Redesigning a nanobody against a BON domain

The target is a BON domain-containing protein from Phenylobacterium: MPELAIYPISDLRIRVEVQDRLRHTPGLDASDIEVKVDHCEVRLGGVVWSDADALRAVAVAVAVDGVKRVKNTLLVQAKRGGMGTGFLAP

The starting nanobody, numbered sequentially along its chain: QVQLVEYGGGSVQAGGYLRLSCVASGSTSNIHIMGWYRQAPGKERELVASISDGGIPVYADSVKGRFTISRDNAKNTVYLQMNSLKPEDTAVYYCAAFVLLDTYEAYWGQGTQVTVSS

Predicted complex (target, then binder):
């Protein structure tokens, strides 16, 4: 068989690998990040706590083998559970 | 449709420094993020540093305080200043550009070797 017949990269493998790399990214709270994959497009959803964290999540996802595109739908919010979140002030 | 060329790789002794640059050409109008990844033999490609067109940098923990990323948007060029180099920094360094329309699509350079000897 030619080398092109090796296993095609599946959306499931991509999703698991993106999730795993995000969880093991130092300094990134990935607990509220949702990962969906469809036809090698990764969609990042949910919540992060800074623009730098959103950028880090995208930078991790694009490096996974087989990823064609990354859709960033992350919401950037102030620190969860702390002051300055939402419209309720202390 | 984006081509990336890395410059500045080479060999240096531990404790030394190198500066990498990467120039993007082609369809460059929507490059939102530029960055550097590295791959040592037998290891997965890992993020070293990236920087948005607004100047927001991201660093791997292993390089924080030693490496500095910067970019010149007008020249579509990204730079990586690597100080206090260690043998574990030895890898092929790849430039990346992430074009944003509706989604991010990544473009990669061919890589430049960095070798740090003790």
């Amino acid at each position: 068989m030619p080398e092109l017949a090796i296993y095609p990269i599946s959306d499931l493998r991509i999703r698991v690998e993106v999730q795993d790399r995000l969880r093991h990214t130092p300094g990134l709270d990935a607990s509220d990040i949702e990962v969906k994959v469809d036809h090698c497009e990764v969609r990042l959803g949910g919540v992060v706590w800074s623009d730098a964290d959103a950028l880090r999540a995208v930078a991790v996802a694009v490096a996974v083998d087989g990823v064609k595109r990354v859709k960033n739908t992350l919401l950037v919010q102030a620190k969860r559970g702390g002051m300055g979140t939402g419209f309720l002030a202390p | 449709q984006v081509q990336l060329v890395e410059y500045g790789g080479g060999s240096v002794q531990a404790g030394g420094y190198l500066r990498l640059s990467c120039v993007a050409s082609g369809s460059t109008s929507n490059i939102h993020i530029m960055g550097w990844y590295r791959q040592a033999p037998g290891k997965e490609r890992e993020l070293v540093a990236s920087i948005s067109d607004g100047g927001i940098p991201v660093y791997a923990d292993s390089v924080k305080g030693r490496f500095t990323i910067s970019r010149d948007n007008a020249k579509n060029t990204v730079y990586l200043q690597m100080n206090s180099l260690k043998p574990e920094d030895t890898a092929v360094y790849y430039c990346a550009a992430f074009v944003l329309l509706d989604t991010y699509e990544a473009y990669w350079g061919q890589g430049t070797q960095v070798t740090v000897s003790s």

Every structure and outcome here reflects a model's prediction of the interface rather than a laboratory measurement.

Round 1. In the binder, CDR1's Ile33 rests on target Leu55, CDR2's Ser50 grazes target Ala59, and CDR3's Phe98 covers target Ala59 and Val62. Is Ile33→Lys + Ser50→Val + Phe98→Lys a tighter or looser binder? Prediction: much looser. No reliable pose emerges. Burying lysines against a hydrophobic helix is probably costly.

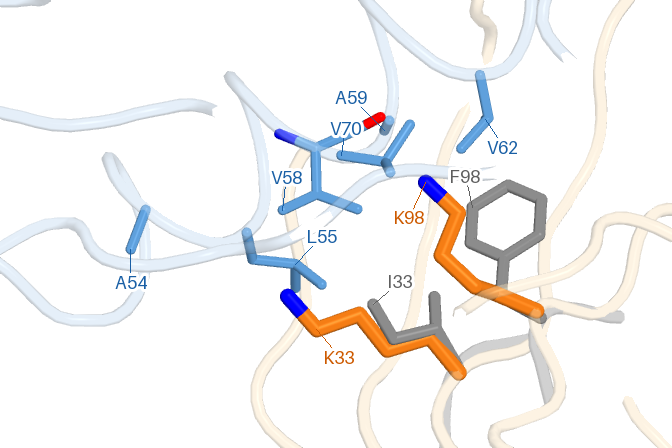
Phe98→Lys and Ile33→Lys, overlaid on the earlier pose near target Leu55, Ala59 and Val62, with old side chains gray, new ones orange and target residues blue. Each close-up shows one of several predicted models, with close polar atoms joined by dashes; some don't hold up in repeat predictions, and the text doesn't count them.

Round 2. The starting design remains the template, our best so far. Binder Ile56 and Val58, in CDR2, share target Ala52 and touch target Leu55 and Arg56 respectively; binder Phe98 lies farther along that helix. Your verdict on Ile56→Phe + Val58→Trp + Phe98→Trp? Prediction: far looser. The model cannot settle on a complex, perhaps because the larger rings lack room.

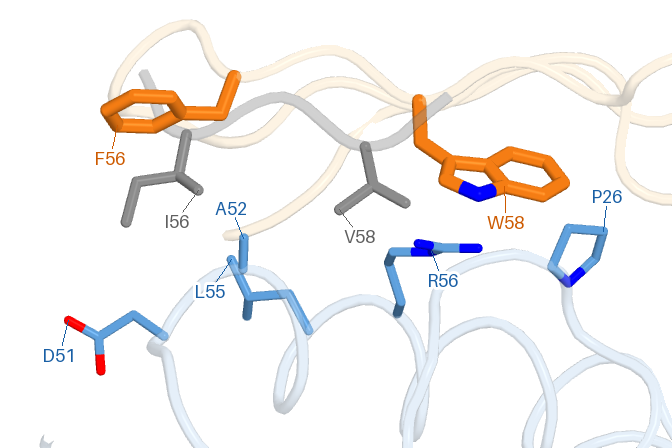
Val58→Trp and Ile56→Phe near target Ala52, Leu55 and Arg56.

Round 3. Binder Val58 contacts target Arg56, which binder Tyr59 only brushes, and binder Phe98 meets target Ala59 and Val62. Val58→Leu + Tyr59→Arg + Phe98→Tyr: keep or toss? Prediction: toss; binding worsens greatly. Docking is uncertain. Charge repulsion near target Arg56 or a buried hydroxyl could contribute.

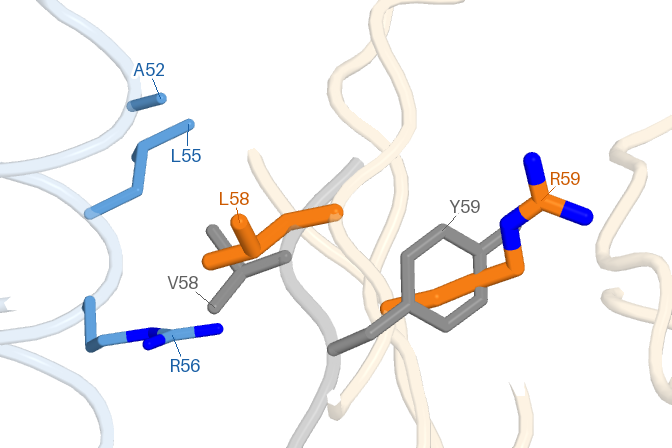
Val58→Leu and Tyr59→Arg near target Ala52, Leu55 and Arg56.

Round 4. CDR2's Ser52 and Pro57 skim target Leu55 and Ala52 respectively, while CDR3's Leu101 has no steady partner. Does Ser52→Thr + Pro57→Ala + Leu101→Thr weaken the hold? Prediction: no, it becomes much firmer, and this variant becomes the template. Binder Thr52 packs against target Leu55 and Phe87, binder Ala57 grazes that leucine, and binder Thr101 stays free. Threonine's methyl may help, as may freeing CDR2 from proline, but their effects cannot be separated here.

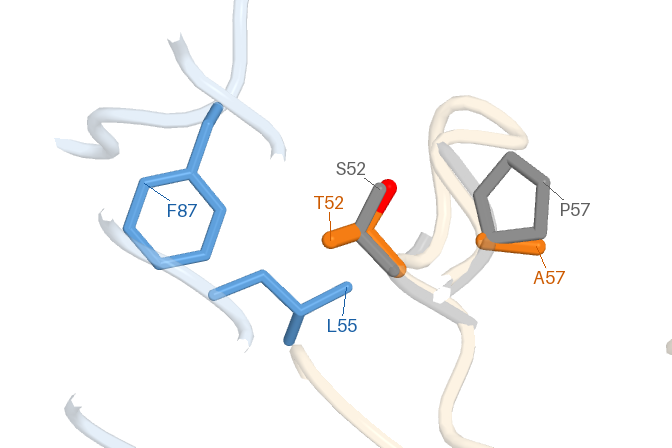
Ser52→Thr and Pro57→Ala near target Leu55 and Phe87.

Round 5. CDR1's His32 leans on target Phe87 and hydrogen-bonds to its backbone; binder Ser50 now contacts target Leu55, which binder Ala57 brushes. Is His32→Trp + Ser50→Ile + Ala57→Pro tighter or looser than the template? Prediction: much looser. Binder Trp32 meets target Pro90 instead, without the hydrogen bond. Binder Ile50 keeps target Leu55, but binder Pro57 loses touch and binder Ile56 leaves target Ala52, suggesting a disturbed CDR2.

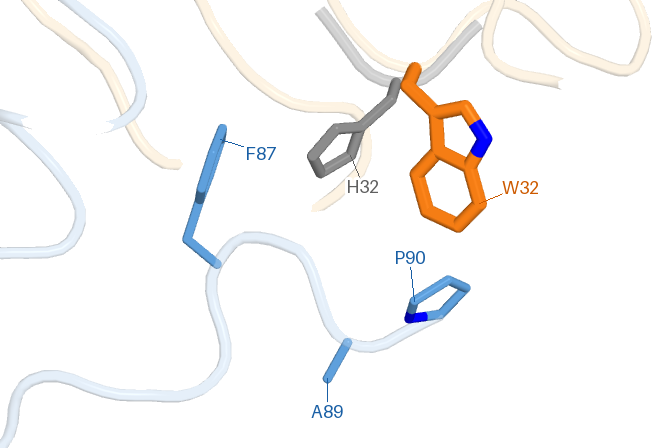
His32→Trp near target Phe87, Ala89 and Pro90.

Round 6. Binder Ser50 and Val58 share target Leu55, and CDR3's Ala106 just reaches target Val62. What is your verdict on Ser50→Pro + Val58→Phe + Ala106→Asp? Prediction: far looser. No dependable pose appears. Proline may distort the binder's strand, and aspartate brings charge to a greasy surface.

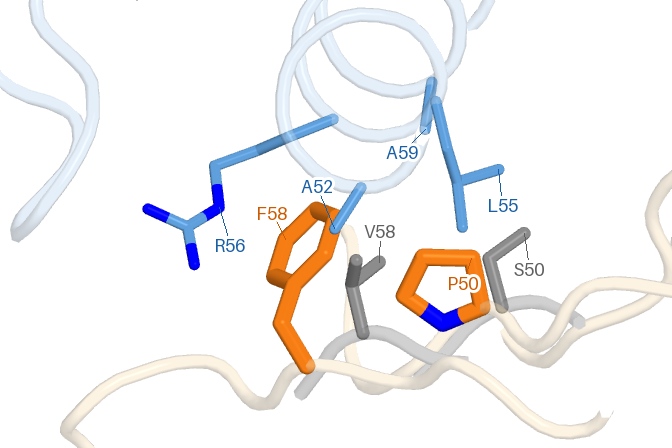
Val58→Phe and Ser50→Pro near target Leu55, Arg56 and Ala59.

Round 7. Binder His32 holds target Phe87, and binder Ala106 grazes target Val62. CDR3's Tyr104 touches target Val58 and Asn72 and hydrogen-bonds to target Val70, backbone to backbone. Keep or toss His32→Tyr + Tyr104→Phe + Ala106→Gly? Prediction: toss; binding falls sharply. Binder Phe104 preserves those contacts, but binder Tyr32 trades target Phe87 for Leu88, and binder Gly106 disengages. The lost histidine bond or a floppier CDR3 may be responsible.

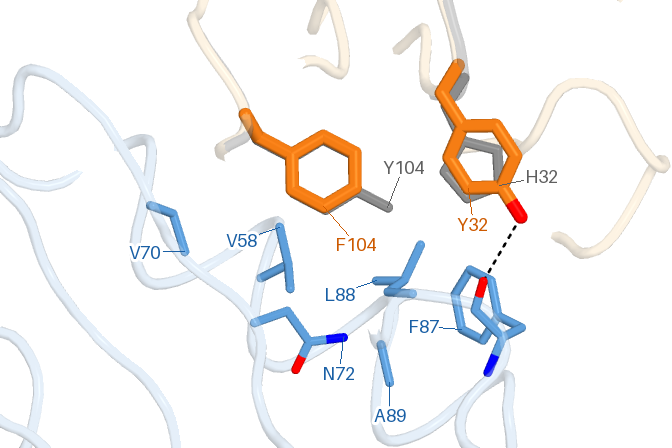
Tyr104→Phe and His32→Tyr near target Val58, Val70, Phe87 and Leu88.

Round 8. Binder Ile33 contacts target Leu55 and Phe87, binder Phe98 covers target Ala59 and Val62, and CDR3's Glu105 skims target Lys68 and Arg69. Does Ile33→Val + Phe98→Leu + Glu105→Ile reduce the hold? Prediction: no, it grows firmer, giving a new template. Binder Val33 keeps target Leu55, binder Leu98 keeps target Val62, and binder Ile105 remains peripheral. Packing on target Phe87 fades, while binder Ala106 settles onto target Val62. Smaller side chains may let the helix sit closer.

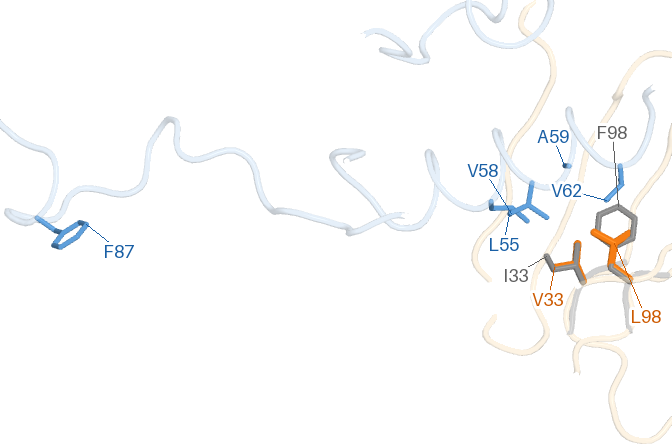
Phe98→Leu and Ile33→Val near target Leu55, Ala59, Val62 and Phe87.

Round 9. CDR2's Ile51 brushes target Leu55, while binder Tyr104 and Ala106 rest on target Val58 and Val62 respectively. Is Ile51→Val + Tyr104→Ile + Ala106→Phe tighter or looser? Prediction: looser. Binder Val51 changes little, binder Ile104 adds packing on target Val70, and binder Phe106 spreads to target Val67, Lys68 and Arg69. However, binder Thr103 stops packing on target Val70 and Lys71, and binder Trp108 slips off target Ala63. The new contacts seem to displace useful ones.

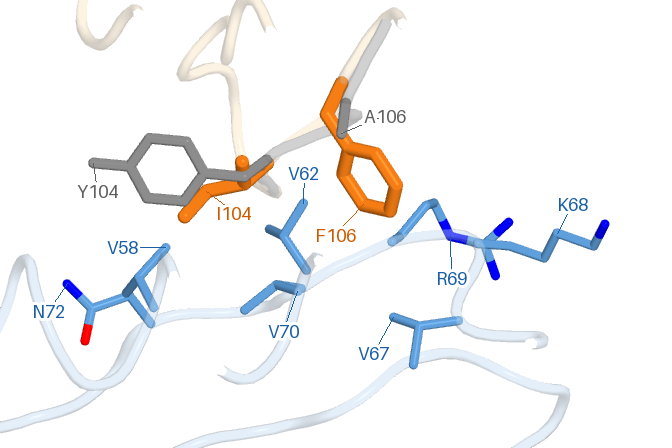
Tyr104→Ile and Ala106→Phe near target Val58, Val62, Arg69 and Val70.

Round 10. CDR1's Asn30 has no stable contact, binder Val33 touches target Leu55, and binder Ile105 grazes target Lys68 and Arg69. Tighter, looser or the same with Asn30→Gly + Val33→Ile + Ile105→Glu? Prediction: about the same, so the template stays. Contacts hardly change. Undoing two of round 8's replacements costs little, which points indirectly toward binder Leu98, although it is never tested alone.

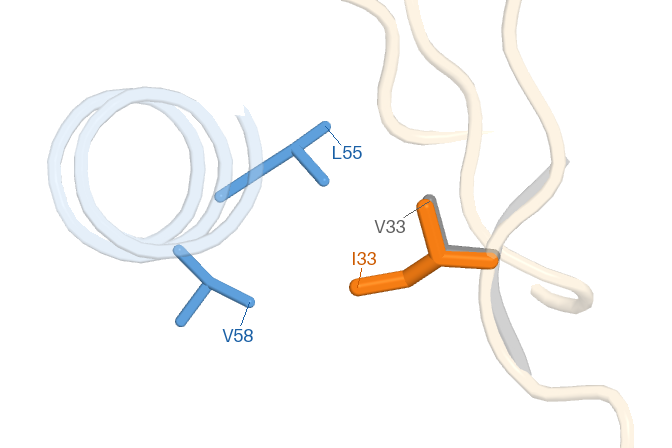
Val33→Ile near target Leu55 and Val58.

Round 11. Binder Ile56 lies against target Asp51 and Ala52, CDR3's Asp102 barely reaches target Lys71, and binder Tyr104 covers target Val58. Ile56→Phe + Asp102→Pro + Tyr104→Thr: keep or toss? Prediction: toss; binding is much worse. Binder Phe56 adds target Leu55, but binder Pro102 makes no lasting contact. Binder Thr104 retains the backbone bond to target Val70 yet leaves target Val58, probably exposing a hydrophobic patch.

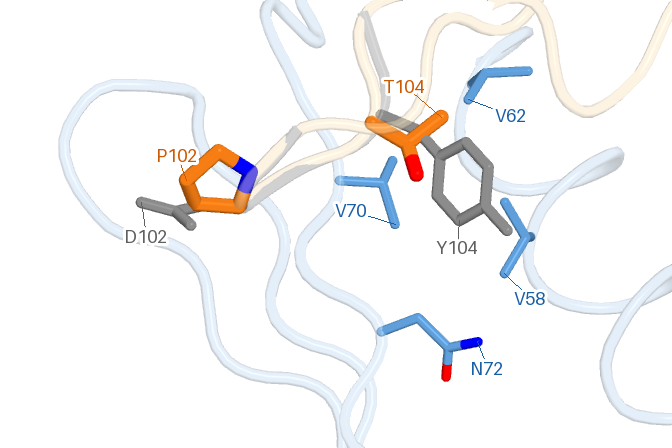
Tyr104→Thr and Asp102→Pro near target Val58, Val70 and Asn72.

Round 12. Binder Val58 nestles among target Ala52, Leu55 and Arg56; binder Tyr59 skims that arginine, and binder Ile105 skims target Lys68 and Arg69. Does Val58→Leu + Tyr59→Leu + Ile105→Gly loosen the grip? Prediction: yes, greatly. Both leucines keep their predecessors' partners, and binder Gly105 brushes only target Lys68. Yet binder Ser50 and Ile56 lose their packing, as though the longer Leu58 props CDR2 away from the helix.

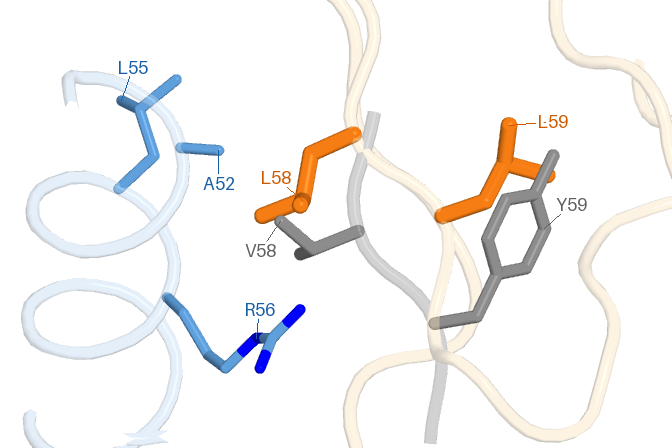
Val58→Leu and Tyr59→Leu near target Ala52, Leu55 and Arg56.

Round 13. Binder Thr52 presses on target Leu55, binder Thr101 is free, and binder Ile105 lies lightly on target Lys68 and Arg69. Is Thr52→Ser + Thr101→Leu + Ile105→Glu tighter or looser? Prediction: neither; affinity roughly matches the template, which stays. Packing on target Leu55 thins, while binder Asp102 gains a salt bridge to target Lys71. Round 4's threonines thus look dispensable, leaving binder Ala57 a plausible but unproven source of that gain.

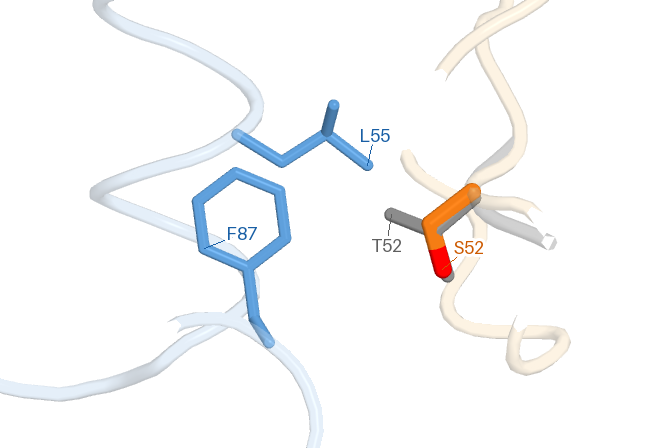
Thr52→Ser near target Leu55 and Phe87.

Round 14. Binder Ser50 and Val58 both meet target Leu55, while binder Tyr104 touches the target's own Val58. Your verdict on Ser50→Trp + Val58→Glu + Tyr104→Leu? Prediction: far looser. The model finds no convincing arrangement. Tryptophan probably crowds the helix, and glutamate suits nonpolar packing poorly, even with target Arg56 nearby.

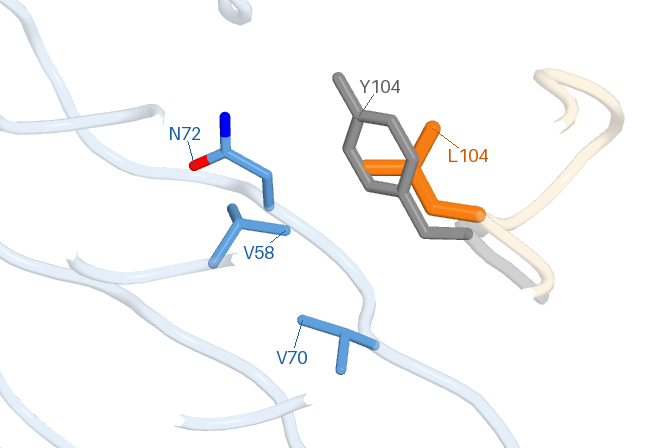
Tyr104→Leu near target Val58, Val70 and Asn72.

Round 15. Binder Ser50 and Thr52 sit against target Leu55, and binder Ala106 against target Val62. Should we keep or toss Ser50→Tyr + Thr52→Asp + Ala106→Trp? Prediction: toss; binding deteriorates badly. No pose is trustworthy. Large rings in snug spaces and a charge beside leucine are all plausible causes.

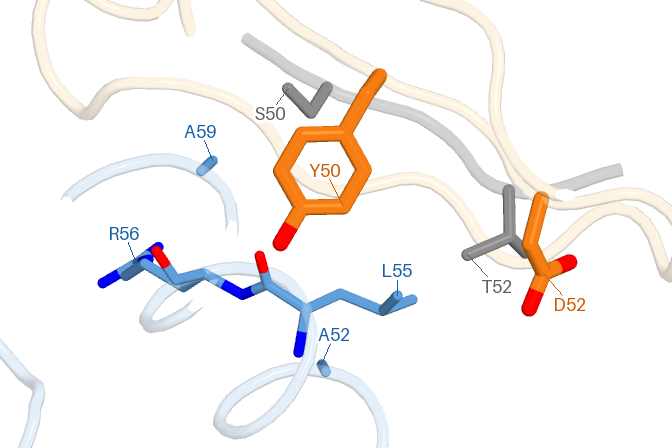
Ser50→Tyr and Thr52→Asp near target Ala52, Leu55 and Ala59.

Round 16. Binder Thr52 contacts target Leu55. CDR3's Thr103 lies along the target strand at Arg69, Val70 and Lys71, with binder Ile105 at the fringe. Does Thr52→Ser + Thr103→Ala + Ile105→Arg reduce the hold? Prediction: no, it is essentially unaffected, and the template stands. Binder Ser52 and Arg105 touch only lightly, while binder Ala103 retains target Arg69 and Lys71. A new salt bridge from binder Asp102 to target Arg69 may offset the lost packing.

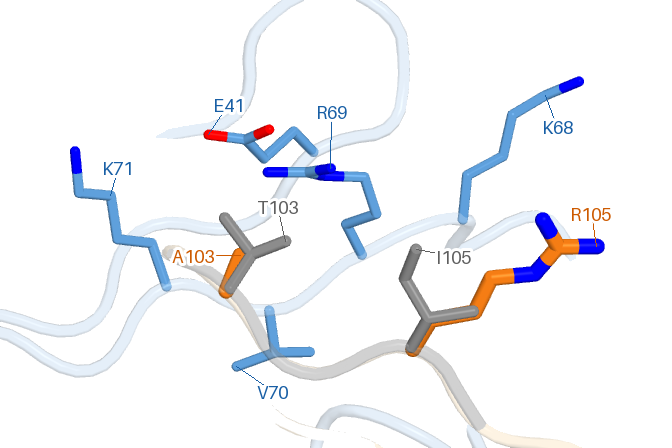
Thr103→Ala and Ile105→Arg near target Lys68, Arg69, Val70 and Lys71.

Round 17. Binder Thr52 and Val58 flank target Leu55, and binder Tyr104 rests on target Val58. Is Thr52→Val + Val58→Tyr + Tyr104→Val tighter or looser? Prediction: much looser. The new valines preserve those contacts, but binder Tyr58 abandons target Ala52 and Leu55 and reaches target Thr25. Framework residues Tyr37 and Glu44 lose packing on target Ala59 and Arg21 respectively, suggesting that the ring pries the interface open.

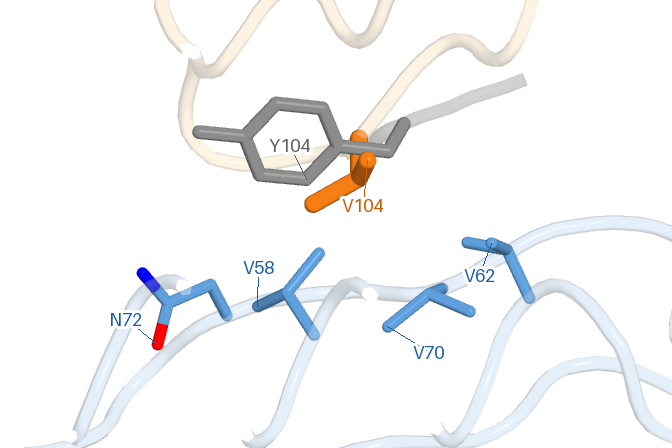
Tyr104→Val near target Val58, Val62 and Val70.

Round 18. Binder Ser50 meets target Leu55, binder Leu98 meets target Val62, and binder Thr103 follows the target strand. What is your verdict on Ser50→Tyr + Leu98→Ser + Thr103→Phe? Prediction: far looser. The complex has no well-defined pose. Serine likely leaves a hydrophobic gap, while the rings may overfill their sites.

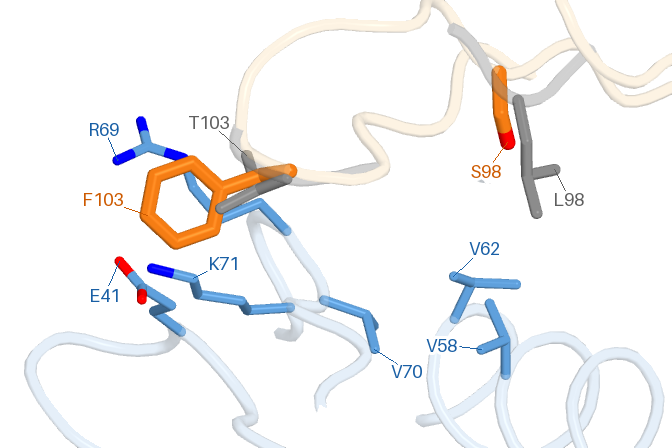
Thr103→Phe and Leu98→Ser near target Val62, Arg69, Val70 and Lys71.

Round 19. Binder Val58 contacts target Ala52, Leu55 and Arg56; binder Thr103 spans target Arg69 to Lys71; binder Ala106 touches target Val62. Val58→Ile + Thr103→Trp + Ala106→Leu: keep or toss? Prediction: toss; binding drops steeply. Binder Trp103 extends to target Glu41 and Arg43, and binder Leu106 to target Ala63, but the pose shifts. Binder Ile58 disengages, and binder Tyr37 loses its hydrogen bond to target Ala59. Extra bulk in CDR3 may tip the nanobody off the helix.

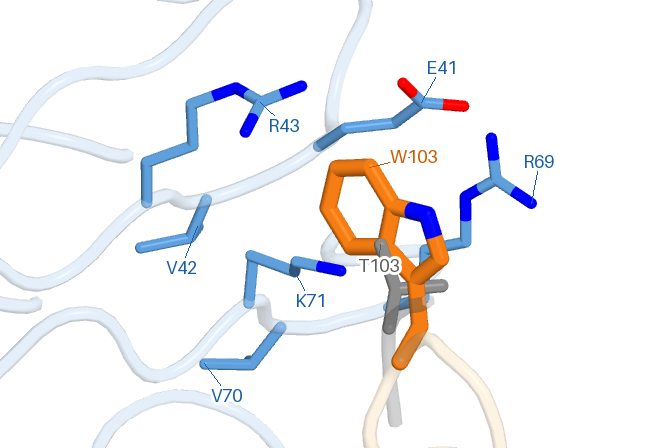
Thr103→Trp near target Glu41, Arg43, Arg69 and Lys71.

The best design is round 8's, predicted to bind far more tightly than the start, with a confidently modelled interface. It carries Ile33→Val + Ser52→Thr + Pro57→Ala + Phe98→Leu + Leu101→Thr + Glu105→Ile: QVQLVEYGGGSVQAGGYLRLSCVASGSTSNIHVMGWYRQAPGKERELVASITDGGIAVYADSVKGRFTISRDNAKNTVYLQMNSLKPEDTAVYYCAALVLTDTYIAYWGQGTQVTVSS

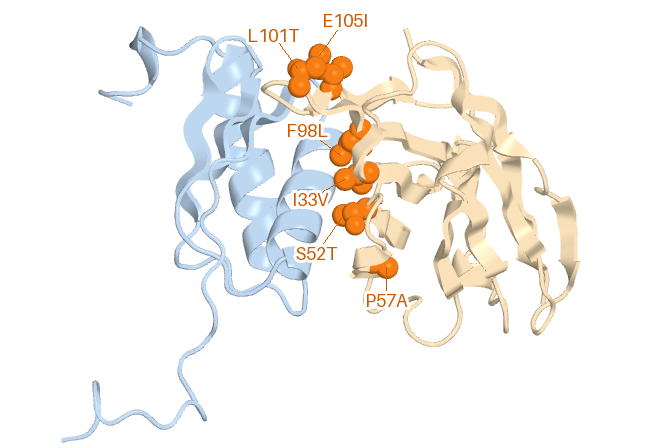
The final complex, with the target pale blue, the binder pale orange and side chains that differ from the start as orange spheres.

What does this target want? The predictions favor compact side chains against its helix. Around target Leu55, that means valine or isoleucine at binder position 33, serine at 50, serine or threonine at 52, and valine at 58, supported by binder Ile56 and Ala57. Against target Val62, they favor binder Leu98 and Ala106. Binder Tyr104 covers target Val58 and bonds to the backbone of target Val70, beside a small threonine or alanine at binder position 103.

The favored designs also retain binder His32 and the framework contacts: Tyr37 and Leu47 on target Ala59, Trp108 on target Ala63, and Glu44's salt bridge to target Arg21. Binder positions 30, 101 and 105 appear more forgiving. Since replacements always come in groups, these preferences are inferences, but the predictions disfavor charges against the hydrophobic patch, added bulk at binder positions 50, 58 and 106, and the loss of binder Tyr104.